Side-chain chemistry at an antibody interface with a winged helix domain

An exposed tryptophan needs nonpolar cover, whereas arginines and lysines need water or polar partners. This site, on the Homologous-pairing protein 2 winged helix domain-containing protein, presented both demands at once, with a few acidic residues nearby. The binder was an antibody Fv.

Target sequence: MADSQANSVPRQPGEPPPEQVYAEMNPCEPYSVSNIVDTFEDTSRWTVQRRLNTLVEDGKISKKKHGENRVSYWIPK

Starting Fv: VH: QVQLVQSGAEVKKPGSSVKVSCKVSGGSIRKLTLNWVRQAPGQGLEWMGRIIPSDGDTNYAQKFQGRVTITADESTSTAYMELSSLRSEDTAVYYCARDSNDYPADIWGQGTMVTVSS VL: DIQMTQSPSSLSASVGDRVTITCQASQDIDSSLNWYQHKPGKAPNLLISDATKLATGVPSRFSGSGSGTHFTFTISSLQPEDIATYYCQHSDFYSPSTFGQGTKLEIK

Predicted structure:
Amino acid sequence: MADSQANSVPRQPGEPPPEQVYAEMNPCEPYSVSNIVDTFEDTSRWTVQRRLNTLVEDGKISKKKHGENRVSYWIPK
Amino acid sequence: QVQLVQSGAEVKKPGSSVKVSCKVSGGSIRKLTLNWVRQAPGQGLEWMGRIIPSDGDTNYAQKFQGRVTITADESTSTAYMELSSLRSEDTAVYYCARDSNDYPADIWGQGTMVTVSS
Amino acid sequence: DIQMTQSPSSLSASVGDRVTITCQASQDIDSSLNWYQHKPGKAPNLLISDATKLATGVPSRFSGSGSGTHFTFTISSLQPEDIATYYCQHSDFYSPSTFGQGTKLEIK
């Protein structure tokens, strides 16, 4: 049901909720913070990082740290 | 509401270690990111490190790398900062602070005075 | 680690004055900069996050601007309760954070 939300993803200034960040992700595809930030207008990298980590804590996405500042996020199968 | 309650003041000798605790009440420690910040007398704020308890990821300021260890214990809802090889310049007030989903460091502990006397 | 240089180191102003403090990062940090107020004997208090975002409950006389390497913090009309030391901070989730050296603000 994320497909219907993807067609009308709102542009929000700076404060997207976690579910809007989730809506930008396709299942089983890896994303960086930068990949996600690029889909929002006026949203900082820090804000997106917080939303992604909320999603990880809630069990909605997984993450893997590849190096000092490289982290991938994805919706698991 | 979330509160951060730190352990009491300590007096330490040079060369020893100190372990300061930060107990999280009113929420799950796994849902927080915790920072440690200190301030020596007459000096500015100094960020020491951060832990993300949900995956154990830590990050430390280069100045403290090798001397500081930050851990979290979910069963007691408590984070710890251990600083080893203490010197007189490590005399400071040590704070823990949490990041929320919307704001960095919006809730702080009361601070723990650590005195290192030669 | 990124270096944060604050200016001035101290400042004296009258009630009602416009006060400006600057912060320079050693490299591009986009908008990942916070401003704190710190009074002796108390924990620091967040005023502004992400360069411009006013924290909850913080009076509107406080503001921030800038991006990249140069940032400005402004108090539009100084109040007696604004006596404090002010700090900028670079903060990013997966890299070390750094505070500026602080600006001590006094009222004439």

Every structure and every effect on binding described here was computed, and none was measured. Binder residues are marked HC (heavy chain) or LC (light chain), numbered sequentially along each chain, and unmarked residues belong to the target. Each mutant was made from, and compared with, the best design so far, called the template.

LC S91K gave a predicted gain and became the template. In CDR-L3, the serine had only grazed Trp46, while the lysine lay against it, probably using its long hydrocarbon stem to cover the ring. Other contacts shifted too. LC Asp30 took over a salt bridge to Arg45 from LC Asp92, which also lost its hydrogen bond to Gln49. New hydrogen bonds joined HC Ser54 to Glu57 and the HC Ser100 backbone to Trp46.

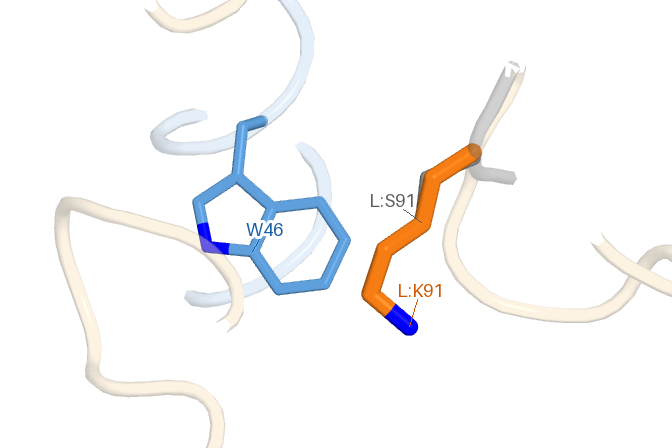
LC S91K beside Trp46, with the old binder laid onto the new pose, the old side chain gray, the new one orange and target residues blue. Here and below, any dashes link polar atoms that lie close in one sampled model; the text counts only contacts that most of the models share.

HC D102W brought a large predicted loss and was discarded. The CDR-H3 aspartate had formed a salt bridge with Arg51 and a hydrogen bond with Thr47, despite lying against the like-charged Glu15. With tryptophan, the Fv could not be placed reliably, suggesting that those polar bonds outweighed any repulsion.

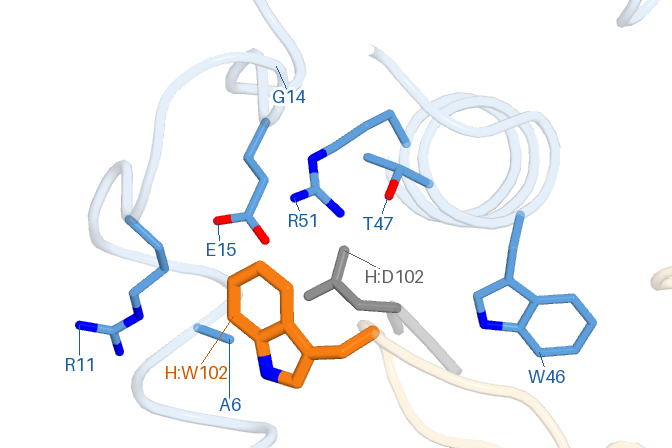
HC D102W with target residues including Glu15, Thr47 and Arg51.

HC D99G also scored far below the template. This CDR-H3 aspartate had rested against Trp46, and the glycine mutant had no dependable binding position. Removing the side chain may have both uncovered the ring and loosened the loop.

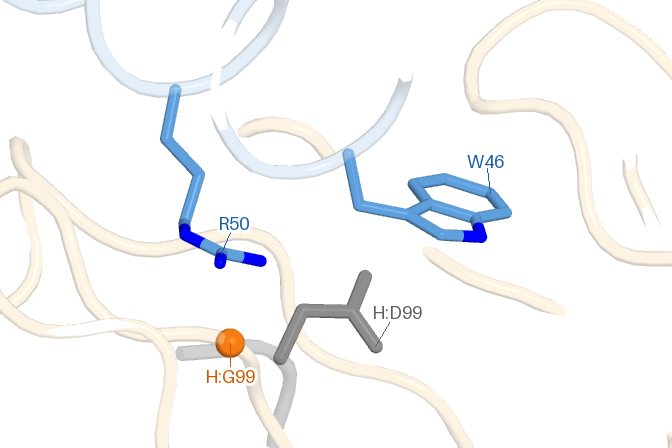
HC D99G with Trp46 and Arg50.

HC N101W/LC D50M was predicted to weaken binding greatly. HC Asn101 had hydrogen-bonded to Arg50 and, through its backbone, to Arg51. LC Asp50, in CDR-L2, had touched Ser44 and Arg45 and bonded to the latter's backbone. Two small polar groups became larger, greasier ones and no credible complex emerged, but either substitution could have been responsible.

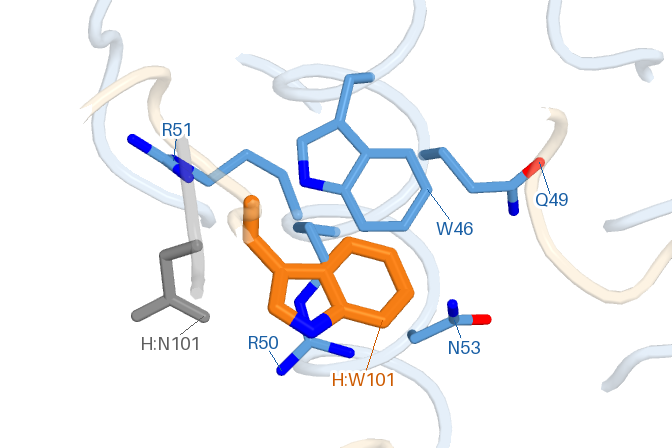
HC N101W near Arg50 and Arg51, with the mutant laid onto the earlier design's pose.

HC N101D/LC D92Q scored above the template and replaced it. HC Asp101 turned the hydrogen bond with Arg50 into a salt bridge without adding bulk, and kept the backbone bond to Arg51. LC Gln92 hydrogen-bonded to Asn69, where the aspartate had merely brushed Trp46, and LC Tyr94 gained contact with Lys65. Both substitutions made chemical sense, though their contributions could not be separated.

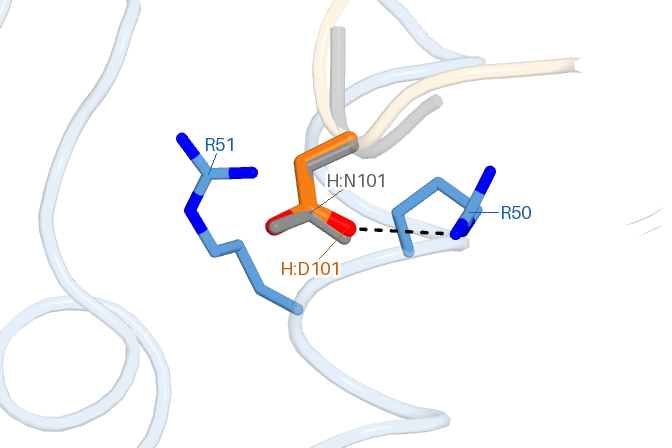
HC N101D with Arg50 and Arg51.

HC D102Y produced a large predicted loss. Tyrosine still touched Glu15 and removed the like-charge pairing, but it gave up the bonds to Thr47 and Arg51. LC Asp1 also came near the acidic Glu68. Two aromatic replacements had now fared badly, implying that this position needed the carboxylate, its small size, or both.

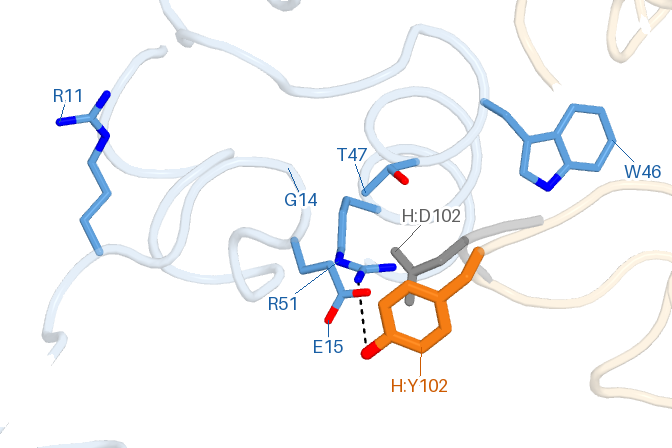
HC D102Y with target residues including Glu15, Thr47 and Arg51.

LC S32D was predicted to strengthen binding and was carried forward. The CDR-L1 serine had scarcely reached Arg45, whereas aspartate lay against it and formed a salt bridge. Because this substitution was made alone, it gave direct support for placing a negative charge here.

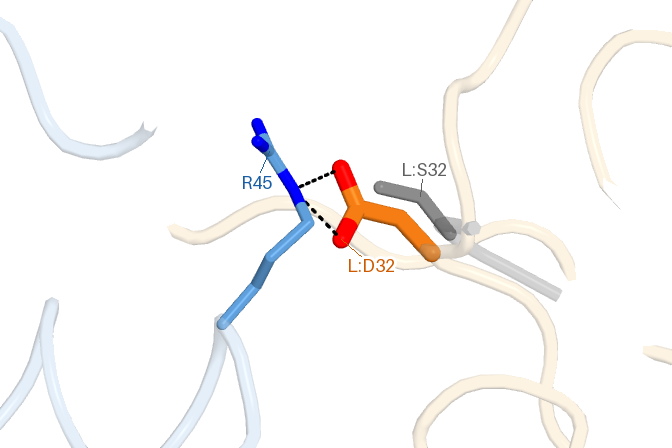
LC S32D with Arg45.

LC Y94F scored level with the template and was not kept. The CDR-L3 tyrosine had hydrogen-bonded to Lys63 and touched Lys65 and Val71. Phenylalanine instead lay against Lys63, Val71 and Tyr73. Elsewhere, HC Thr33 bonded to Arg50 and LC Asp1 approached Glu68. The hydroxyl appeared dispensable as long as a ring covered these strand residues.

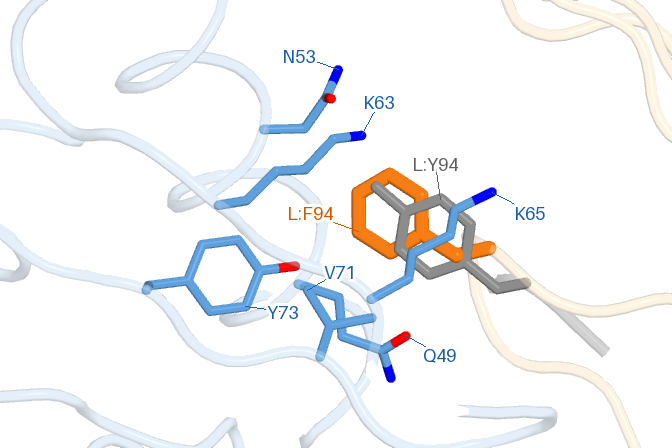
LC Y94F with target residues including Lys63, Lys65, Val71 and Tyr73.

HC D55R/LC F93Y led to a predicted loss. HC Asp55, in CDR-H2, had no consistent contact in the template, and arginine brought a positive charge close to Lys63. LC Tyr93 kept the phenylalanine's contacts with Trp46, Gln49, Arg50 and Asn53 and added a backbone hydrogen bond to Gln49, while HC Thr33 bonded to Arg50. Repulsion from Lys63 was a plausible cause, although the extra hydroxyl could not be excluded.

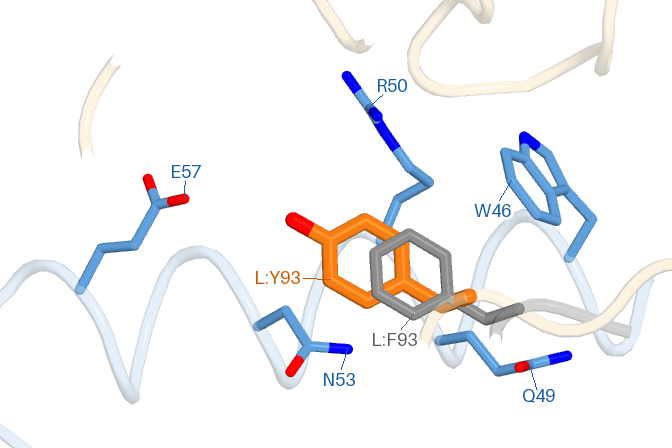
LC F93Y with target residues including Trp46, Gln49, Arg50 and Asn53.

HC P104G/LC Q92D fell far below the template. The CDR-H3 proline had leaned on Trp46 and the glutamine had bonded to Asn69, but the mutant's placement was uncertain. Earlier templates had tolerated LC Asp92, so suspicion fell on losing the rigid proline ring, though that substitution was never tested alone.

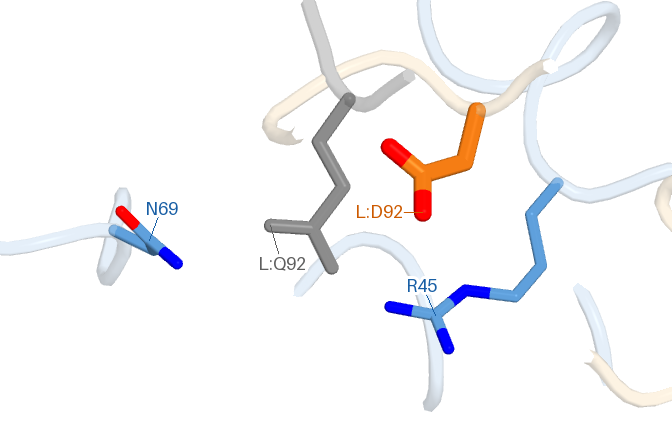
LC Q92D with Arg45 and Asn69.

For HC D99S/LC D30A, the prediction was again a large loss. The substitutions shortened one side chain that had touched Trp46 and another, in CDR-L1, that had lain along Arg45 in a salt bridge. No reliable arrangement was found. This agreed with the glycine result at HC position 99, but the alanine might also have contributed.

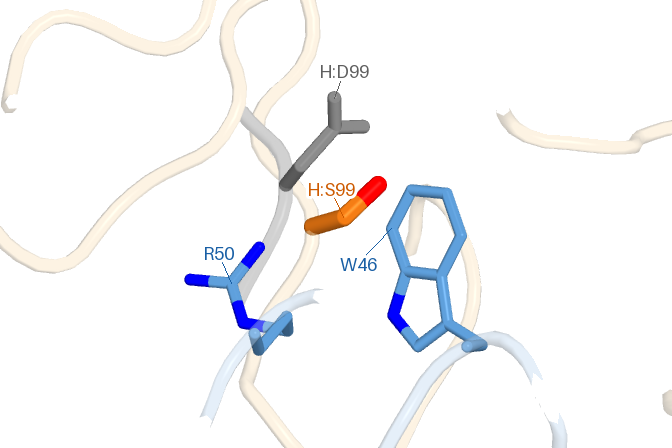
HC D99S with Trp46 and Arg50.

LC D30L made no appreciable predicted difference, so the aspartate stayed. Leucine gave up the salt bridge yet remained against Arg45, while LC Asp32 lost some close contact with that arginine. Charge at LC position 30 therefore seemed optional, perhaps because nonpolar contact compensated and LC Asp32 still supplied an acid.

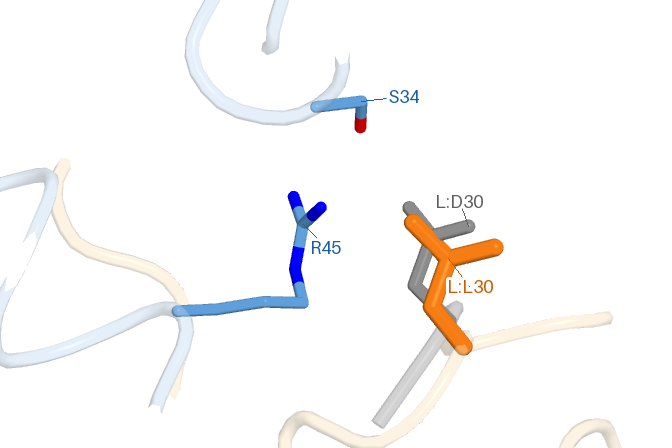
LC D30L with Ser34 and Arg45.

HC I52F/LC F93L yielded a predicted gain and became the template. In CDR-H2, the isoleucine had lacked a regular partner, and phenylalanine only skimmed Asn53 and Glu57. LC Leu93 kept contact with Trp46, Gln49 and Asn53, left Arg50, and added a backbone hydrogen bond to Gln49. HC Thr33 bonded to Arg50. Both new bonds had also appeared in the lower-scoring LC Tyr93 mutant, so the contacts did not clearly explain the gain, and neither substitution could be credited alone.

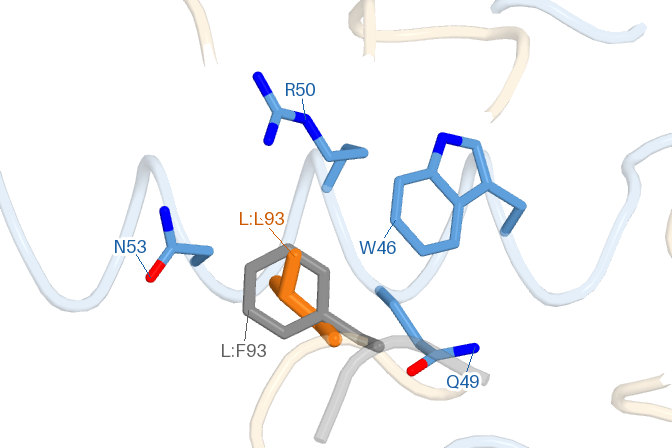
LC F93L with Trp46, Gln49, Arg50 and Asn53.

LC D32S, a reversion, was predicted to weaken binding. Serine lost the salt bridge and hardly met Arg45. LC Asp50 gained a hydrogen bond to the Arg45 backbone, but LC Leu93 lost its bond to Gln49. The aspartate's advantage thus held in a second background.

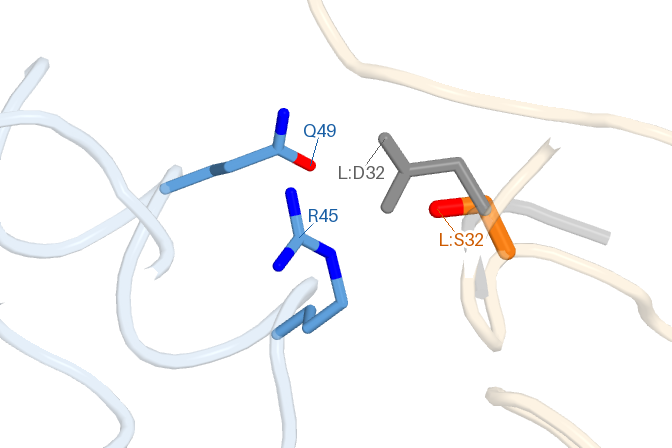
LC D32S with Arg45 and Gln49.

LC D32V scored far below the template. Valine likewise lost the salt bridge and made only slight contact with Arg45. LC Asp50 again bonded to the Arg45 backbone, but now lost its hydrogen bonds to Ser44 and the Trp46 backbone, along with its packing against Trp46. The branched, nonpolar side chain may have disturbed this neighbor, which would account for a larger loss than with serine.

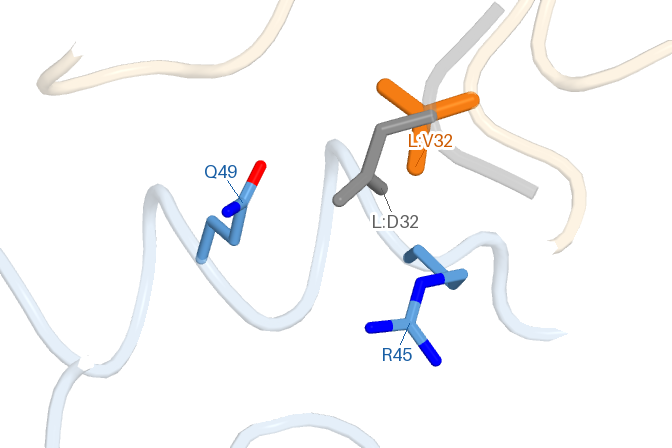
LC D32V with Arg45 and Gln49.

The best design overall carried HC I52F/N101D and LC S32D/S91K/D92Q/F93L. It scored far above the starting Fv, and its interface was predicted with confidence.

Final Fv: VH: QVQLVQSGAEVKKPGSSVKVSCKVSGGSIRKLTLNWVRQAPGQGLEWMGRIFPSDGDTNYAQKFQGRVTITADESTSTAYMELSSLRSEDTAVYYCARDSDDYPADIWGQGTMVTVSS VL: DIQMTQSPSSLSASVGDRVTITCQASQDIDSDLNWYQHKPGKAPNLLISDATKLATGVPSRFSGSGSGTHFTFTISSLQPEDIATYYCQHKQLYSPSTFGQGTKLEIK

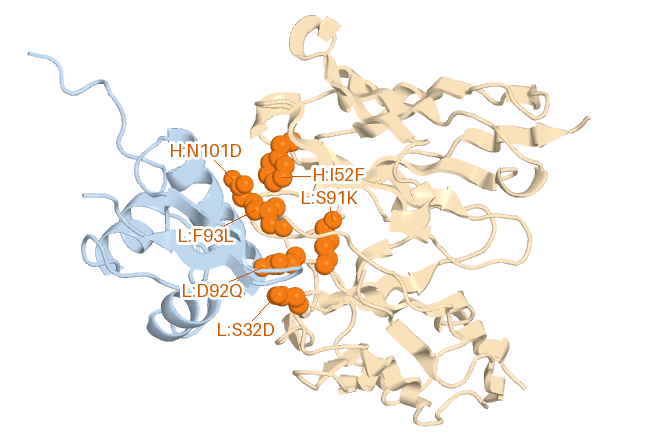
The whole final complex, with the target pale blue, the binder pale orange and side chains differing from the start as orange spheres.

Taken together, the predictions favored compact acids facing the helical arginines: LC Asp32 at Arg45, HC Asp102 at Arg51 and, with less direct evidence, HC Asp101 at Arg50. They also favored surrounding Trp46 with HC Asp99, HC Pro104, the long stem of LC Lys91 and a nonpolar side chain at LC position 93. Small polar LC Asp50 bonded to Ser44, and LC Gln92 reached Asn69. At the edges there was more freedom, since LC position 94 accepted tyrosine or phenylalanine and LC position 30 accepted aspartate or leucine.

The predictions argued against aromatic bulk at HC position 102, shrinking HC Asp99, and neutral replacements for LC Asp32. On the weaker evidence of paired substitutions, they also disfavored glycine at HC position 104, larger nonpolar residues at HC position 101 or LC position 50, and a positive charge facing Lys63.